Mutating a helical minibinder against a DUF6984 protein

The starting design is a helical minibinder of 76 residues that lies across the strands and neighbouring loops of its target, a DUF6984 domain-containing protein from Betaproteobacteria. All structures and changes in binding described here are computational predictions, not observations.

Target sequence, possibly one domain of the protein: MRTLLDDEIPLLRRLLVLGGRQERTDHLLIEPLADGGMGSFRIGEFAAVRKLGYTAAEVHFSDADGILVTAVLNVDTQDQLFEVDVWKVDFSSLQRWPIEGAMASVPSSPLLLRTGSPPSEL

Starting binder sequence: GPAFIAFVIQAMAELDEKYGHSPEYVTVKYMIRKLGKKLRRKKIVEVLQTLQAMAANGATPEELERYLEEERRKLQ

Predicted structure:
């Protein structure tokens, strides 16, 4: 387990703001997950049995290869930060962490738009 | 390639549309993401097509979760 890398901070900060969360990032302990290099990480205590409660926020960005990435902030049933789940839609490794301003609530490509879009507006 | 990406996006959009208002779907979506990260593309397509067929037949989120758990166990 470790603290966040500088490149990881913009994503989590954006998710915290969108999710109405007040946690600070500078001492937050995380554990990277074995997810094929997409960069997902568990937040907080890892030895306890914790259950996924809800998703507090979702962002979208384009990776360096132009492929859509979605990232969510998940919160456990005790209302504690649980995990940042990063998903690149072709299941390949993440090549570049997003900077502030590169993240949105809608897909960056018109080909990825859905009818009846979920309430993930910013 | 591009056909694989388009299929995955479309399949997930269909599942989100059908189940996105269900609290239990959060777990299902989480499992799809985690399982897909361990599978080859051919198997990802097979799993998503199965989920689409189950959805078309009125499967509950719990039934989807049970199928995904069975698939996860095969990776041992």
């Amino acid at each position: 387990m470790r603290t966040l890398l500088d490149d990881e901070i913009p994503l989590l900060r954006r998710l915290l703001v969108l999710g109405g969360r007040q946690e600070r990032t500078d001492h937050l302990l995380i554990e990277p997950l074995a997810d094929g290099g997409m960069g997902s990480f568990r937040i907080g205590e890892f030895a306890a049995v914790r259950k996924l409660g809800y998703t507090a926020a979702e962002v979208h960005f384009s990776d360096a290869d132009g492929i859509l990435v979605t990232a969510v902030l998940n919160v456990d049933t005790q209302d504690q930060l649980f995990e940042v789940d990063v998903w690149k839609v072709d299941f390949s490794s993440l090549q570049r962490w997003p900077i502030e301003g590169a993240m949105a609530s809608v897909p960056s490509s018109p080909l990825l738009l859905r009818t009846g879009s979920p309430p993930s507006e910013l | 390639g591009p056909a694989f990406i388009a299929f995955v996006i479309q399949a997930m959009a269909e599942l989100d549309e059908k189940y996105g208002h269900s609290p239990e779907y959060v777990t299902v979506k989480y499992m799809i993401r985690k399982l897909g990260k361990k599978l080859r593309r051919k198997k990802i397509v097979e799993v998503l097509q199965t989920l689409q067929a189950m959805a078309a037949n009125g499967a509950t989120p719990e039934e989807l979760e049970r199928y995904l758990e069975e698939e996860r166990r095969k990776l041992q």

The binder's first helix sets F4, I5, V8, I9 and M12 against a largely hydrophobic patch around target W87, V89 and F91. On the second helix, V26 and Y30 rest on target L52, while Y30, R33, K34 and K37 meet an acidic patch formed by target D35, E83 and D85. From the third helix, R41 pairs with target D90 and I44 leans on target F91. Each trial mutates the current lead, the best design up to that point.

Trial 1 changes E to N at position 17, V to M at position 26 and T to E at position 27. Predicted binding is weaker. Binder V26 had rested on target L52, whereas M26 only grazes target T55 in a shifted pose. Binder N17 and E27 make only marginal contact. The lost packing is a plausible cause, though the mutations cannot be separated.

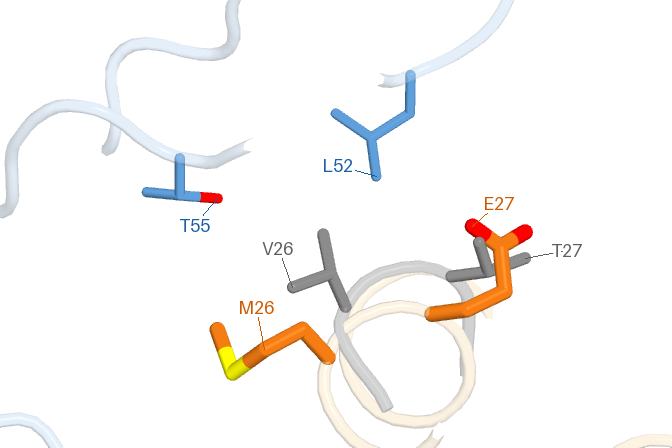
V to M at position 26 and T to E at position 27, with old side chains gray, new ones orange, and target L52 and T55 blue. The close-ups each come from a single predicted structure, whose polar contacts are dashed; only those that persist from model to model count as bonds in the text.

Trial 2 changes R to N at position 33 and K to R at position 37, for a large predicted loss. Binder N33 stays against target W87 but trades a salt bridge to target D85 for a hydrogen bond and no longer reaches target T70. Binder R37 remains positive, yet lacks the lysine's salt bridges to target D35 and D85 and its hydrogen bonds to target S40 and V86. This patch seems to need charge in a particular geometry.

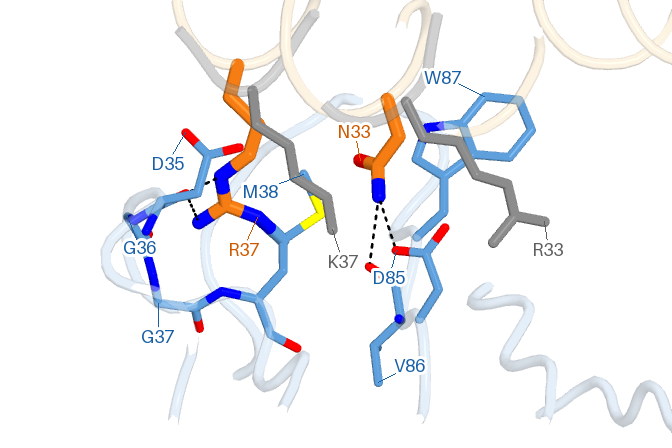
R to N at position 33 and K to R at position 37, near target D35, M38, D85 and W87.

Trial 3, P to L at position 2, comes out ahead in the prediction and becomes the current lead. The proline at the start of the first helix had no lasting contact, while the leucine lies against target L111. The pose adjusts so that binder I5 and I9 also meet that residue. This small hydrophobic cluster apparently outweighs a lost hydrogen bond between binder R33 and target T70.

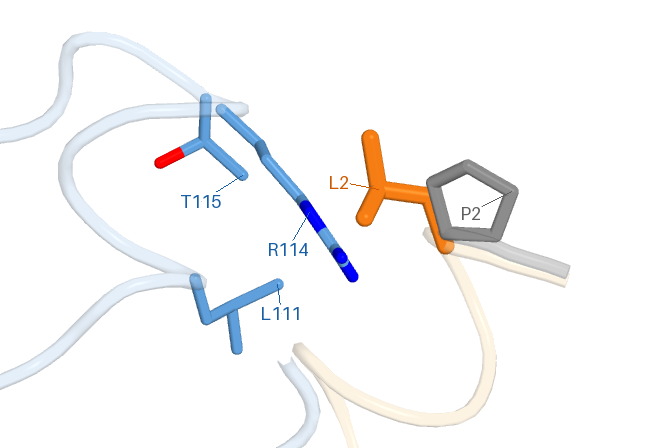
P to L at position 2, with target L111, R114 and T115.

Trial 4 changes L to M at position 2 and Q to E at position 10, and predicted binding is much weaker. Binder M2 does not hold target L111, binder I5 loses it too, and binder V26 leaves target Y54. Position 10 makes no stable contact either way, so the loosened cluster is the likelier explanation, although the added negative charge could contribute.

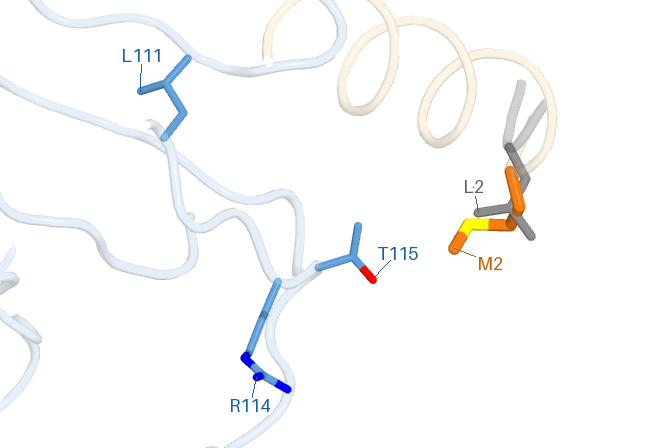
L to M at position 2, beside target L111, R114 and T115.

Trial 5 combines L to F at position 2, I to L at position 9 and Y to F at position 30. It falls far behind in the prediction. The binder shifts, and its positions 2, 5 and 9 all part from target L111. Without the tyrosine hydroxyl, binder F30 keeps target L52 but cannot hydrogen bond to target E83. Either loss could matter.

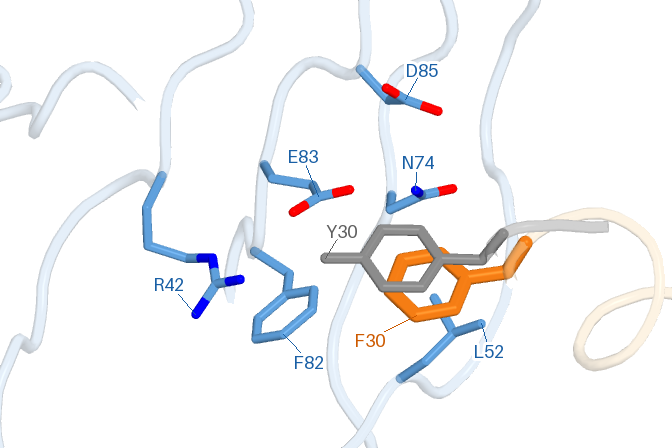
Y to F at position 30, among target L52, E83 and D85.

Trial 6 changes F to I at position 4 and R to P at position 41, giving a predicted loss. Binder F4 had covered target D90 and F91, and binder R41 had formed a salt bridge with that aspartate. Neither replacement engages the target, and proline may also disturb the third helix. The shifted pose pairs binder K29 with target E58, but that apparently does not compensate.

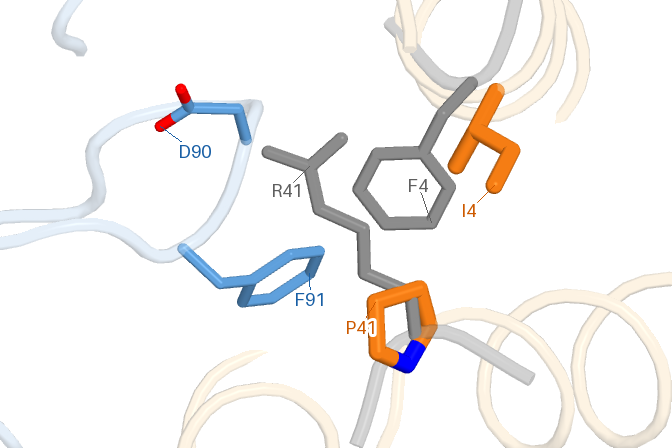
F to I at position 4 and R to P at position 41, with target D90 and F91.

Trial 7 changes V to I at position 8, R to L at position 33 and K to Y at position 38. Predicted binding is far weaker. Binder I8 and L33 both still touch target W87, but the former loses target F91 and the latter cannot form a salt bridge with target D85. A new hydrogen bond from binder Y38 to the backbone of target A34 seems a poor exchange.

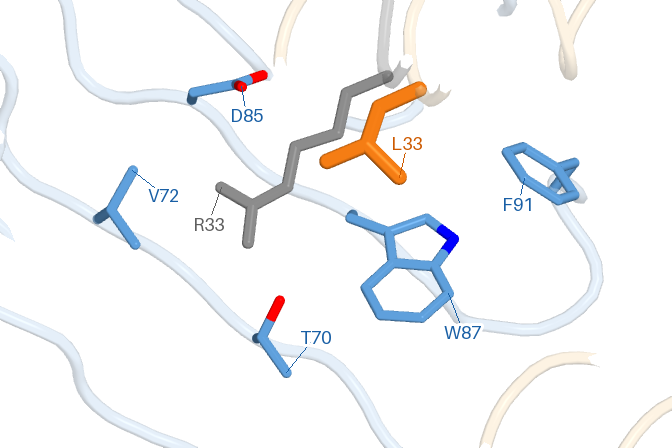
R to L at position 33, near target T70, D85 and W87.

Trial 8 makes A to E at position 6, V to F at position 8 and Y to N at position 30, and the predicted loss is large. Binder E6 stays clear of the target, and F8 keeps the valine's partners. Binder N30 still hydrogen bonds to target E83 but lacks the ring that lay on target L52. Binder F4 and I5 also lose contacts as the pose moves, perhaps because of the added bulk at position 8.

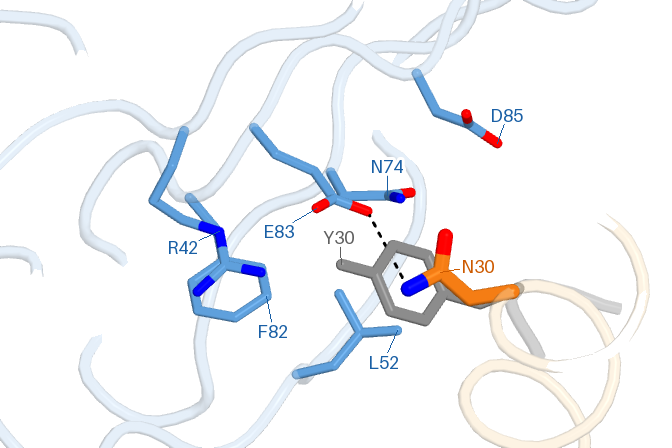
Y to N at position 30, with target L52, E83 and D85.

Trial 9 changes G to L at position 36 and R to N at position 40. Predicted binding is stronger, and both mutations pass into the current lead. Glycine on the second helix had hardly reached target F91, whereas leucine packs against its ring. Binder R33 regains target T70 and binder K37 meets target W87, although binder I5 and I9 leave target L111. Position 40, in a binder loop, has no stable contact, so the leucine is the more likely contributor, through packing and perhaps a steadier helix.

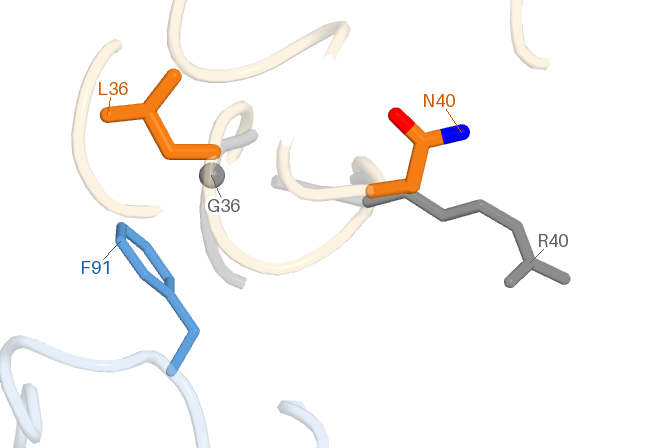
G to L at position 36 and R to N at position 40, with target F91.

Trial 10 changes R to M at position 33, L to D at position 36 and R to L at position 41, and comes out far behind in the prediction. The binder cannot be placed reliably, so there are no new contacts to interpret. Removing the charge that paired with target D85 while putting a carboxylate where leucine met target F91 would be expected to hurt.

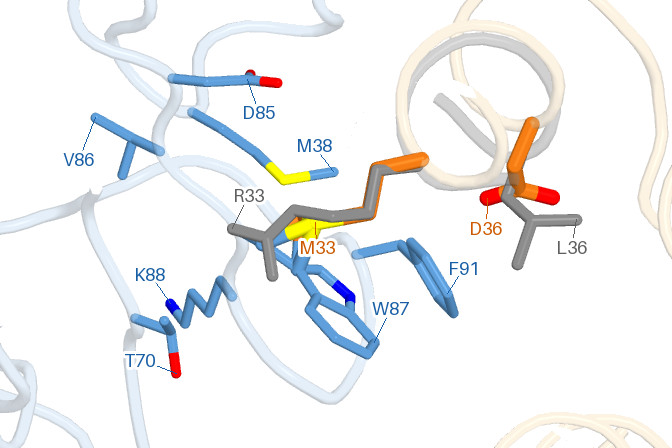
R to M at position 33 and L to D at position 36, with target D85, W87 and F91.

Trial 11 pairs Q to E at position 10 with Y to F at position 30. The result is a predicted loss. In the current lead, binder Y30 hydrogen bonds to target R42 and E83. Phenylalanine preserves packing on target L52 and F82 but gives up those bonds. Binder E10 merely brushes target G116, which points toward the missing hydroxyl.

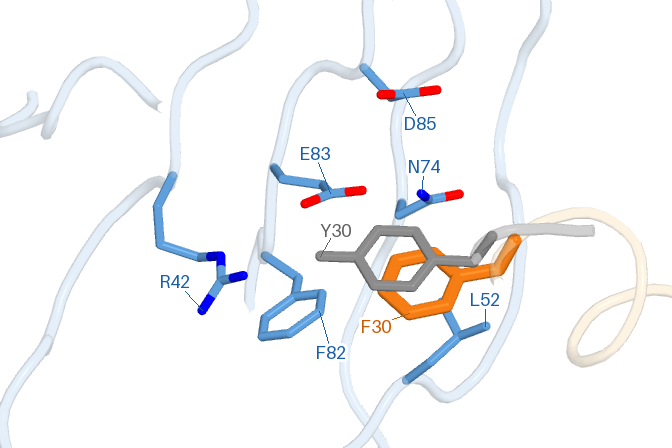
Y to F at position 30, near target R42, L52, F82 and E83.

Trial 12 changes F to L at position 4, Y to A at position 30 and L to I at position 36. Predicted binding weakens sharply. Binder I36 reaches target W87 as well as F91, but binder L4 only skims the latter. Binder A30 loses the tyrosine's hydrogen bonds and nearly all its packing. The smaller side chains probably leave too much surface uncovered.

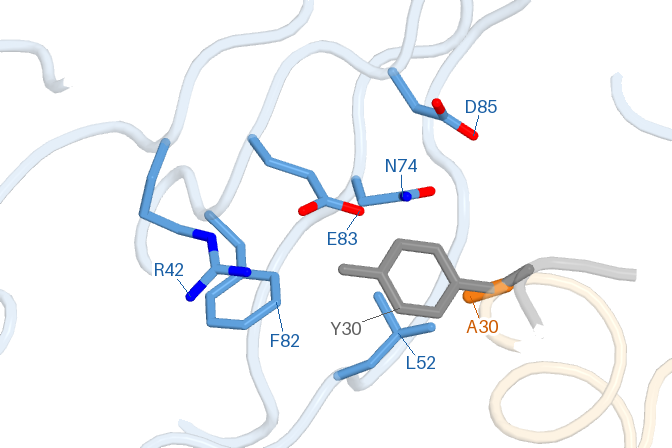
Y to A at position 30, with target R42, L52, F82 and E83.

Trial 13, I to L at position 9 with Y to F at position 30, comes out behind in the prediction. Binder L9 touches target V89 just as isoleucine did, while binder F30 again loses the hydrogen bonds to target R42 and E83. Matching the outcome of trial 11 with a different companion mutation strengthens the case for the hydroxyl.

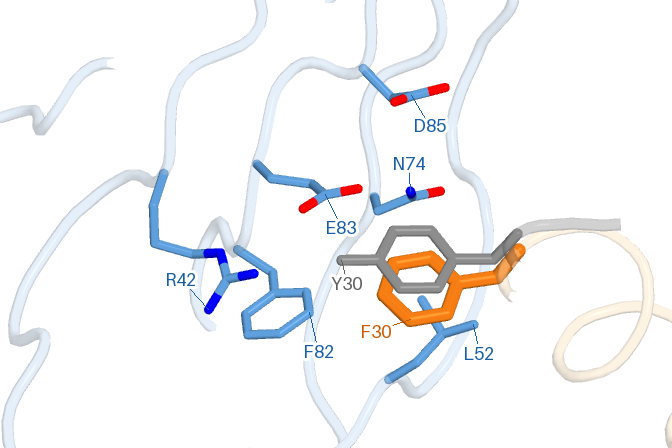
Y to F at position 30, beside target R42, L52 and E83.

Trial 14 changes only V to W at position 8, for a large predicted loss. The tryptophan keeps target W87 and F91 and adds packing and a backbone hydrogen bond with target V89. However, the pose shifts, separating binder M12 from target W87, binder V26 from target Y54 and binder R33 from target T70. The bulky ring seems to gain local contacts at the expense of the wider fit.

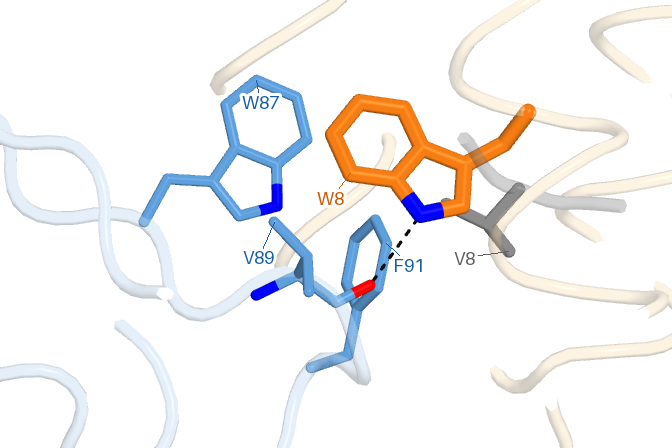
V to W at position 8, with target W87, V89 and F91.

Trial 15 changes H to Y at position 21, T to I at position 27 and K to R at position 34. It lands far behind in the prediction. Binder positions 21 and 27 have little or no contact before or after. Binder K34 had formed salt bridges with target E83 and D85, whereas the longer arginine loses them and sits near target R42. Trading attraction for repulsion probably explains the result.

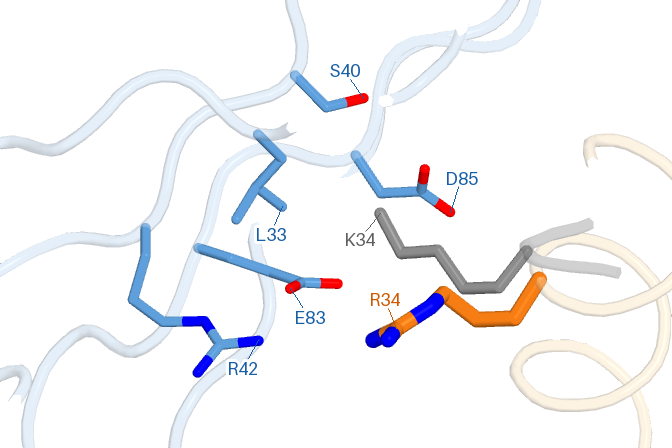
K to R at position 34, near target R42, E83 and D85.

Trial 16 changes I to L at position 9, T to Q at position 27 and I to R at position 44. This brings a predicted gain, and the design becomes the current lead. Binder L9 still meets target V89, and binder Q27 remains at the fringe of target L52. Binder R44 lies on target F91 as isoleucine did. Arginine can interact favorably with an aromatic ring, but the unchanged contacts do not explain the gain.

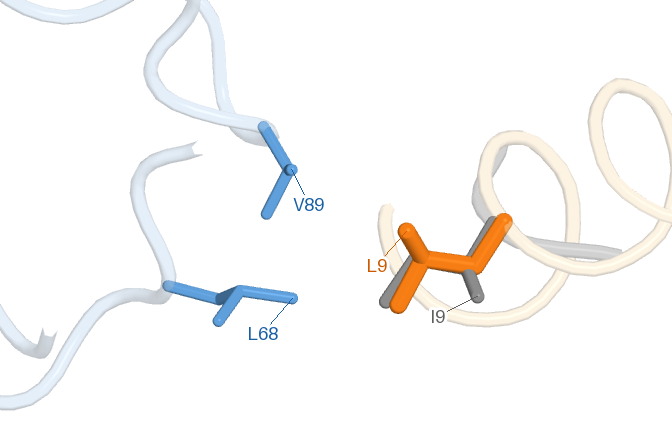
I to L at position 9, with target L68 and V89.

Trial 17 changes Y to L at position 30, and predicted binding is much weaker. Leucine still packs against target L52 and E83 but cannot hydrogen bond to target R42 or E83. As the pose moves, binder M12 leaves target W87 and binder R33 loses hydrogen bonds. This isolated mutation suggests that hydrophobic packing alone is insufficient here.

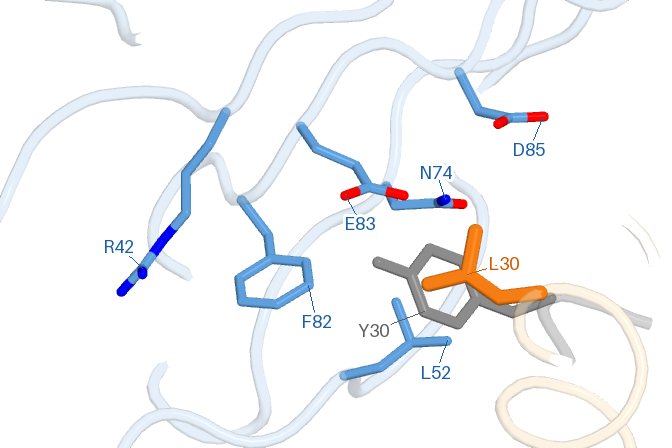
Y to L at position 30, among target R42, L52, E83 and D85.

Trial 18, R to A at position 44, produces a large predicted loss. Alanine on the third helix no longer reaches target F91, and the binder shifts. Since both isoleucine and arginine touch that ring, side-chain reach appears to matter.

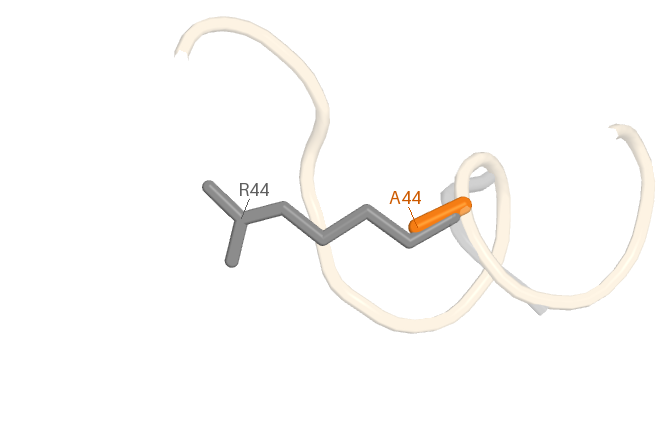
R to A at position 44, with the old binder laid onto the new pose and no target residue close enough to draw.

The best design overall is that of trial 16, which comes out far ahead of the start in the prediction and has a confidently modelled interface. It carries P to L at position 2, I to L at position 9, T to Q at position 27, G to L at position 36, R to N at position 40 and I to R at position 44.

Final binder sequence: GLAFIAFVLQAMAELDEKYGHSPEYVQVKYMIRKLLKKLNRKKRVEVLQTLQAMAANGATPEELERYLEEERRKLQ

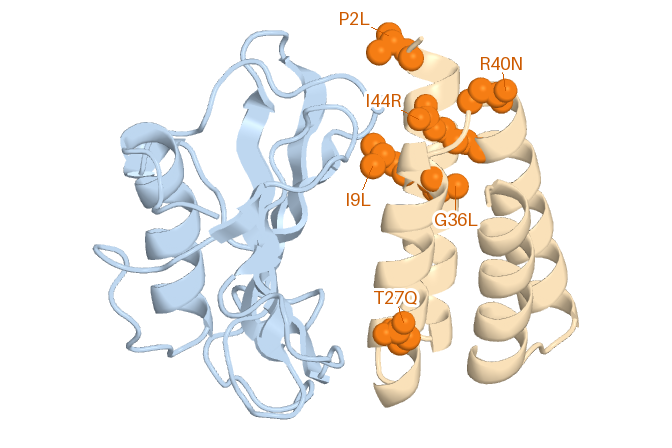
The final complex, with the target pale blue, the binder pale orange and side chains that differ from the start as orange spheres.

The predictions favor a binder that covers target W87, V89 and F91 with closely fitted side chains. On the binder, that means an aromatic F4, a compact V8, hydrophobic L9, M12 and L36, and a residue at position 44 long enough to reach the target. Leucine is also favored at binder position 2, although its contact with target L111 is not among those of the final interface.

At the acidic patch, the predictions favor binder Y30 for both its ring and its hydroxyl, with V26 packing nearby and R33, K34 and K37 supplying the salt bridges to target D35, E83 and D85. They argue against a large ring at binder position 8, alanine at 44 and replacing the tyrosine at 30. On the less direct evidence of combined mutations, they also discourage shrinking binder F4, neutralizing binder R33, or treating arginine as a substitute for lysine at positions 34 and 37.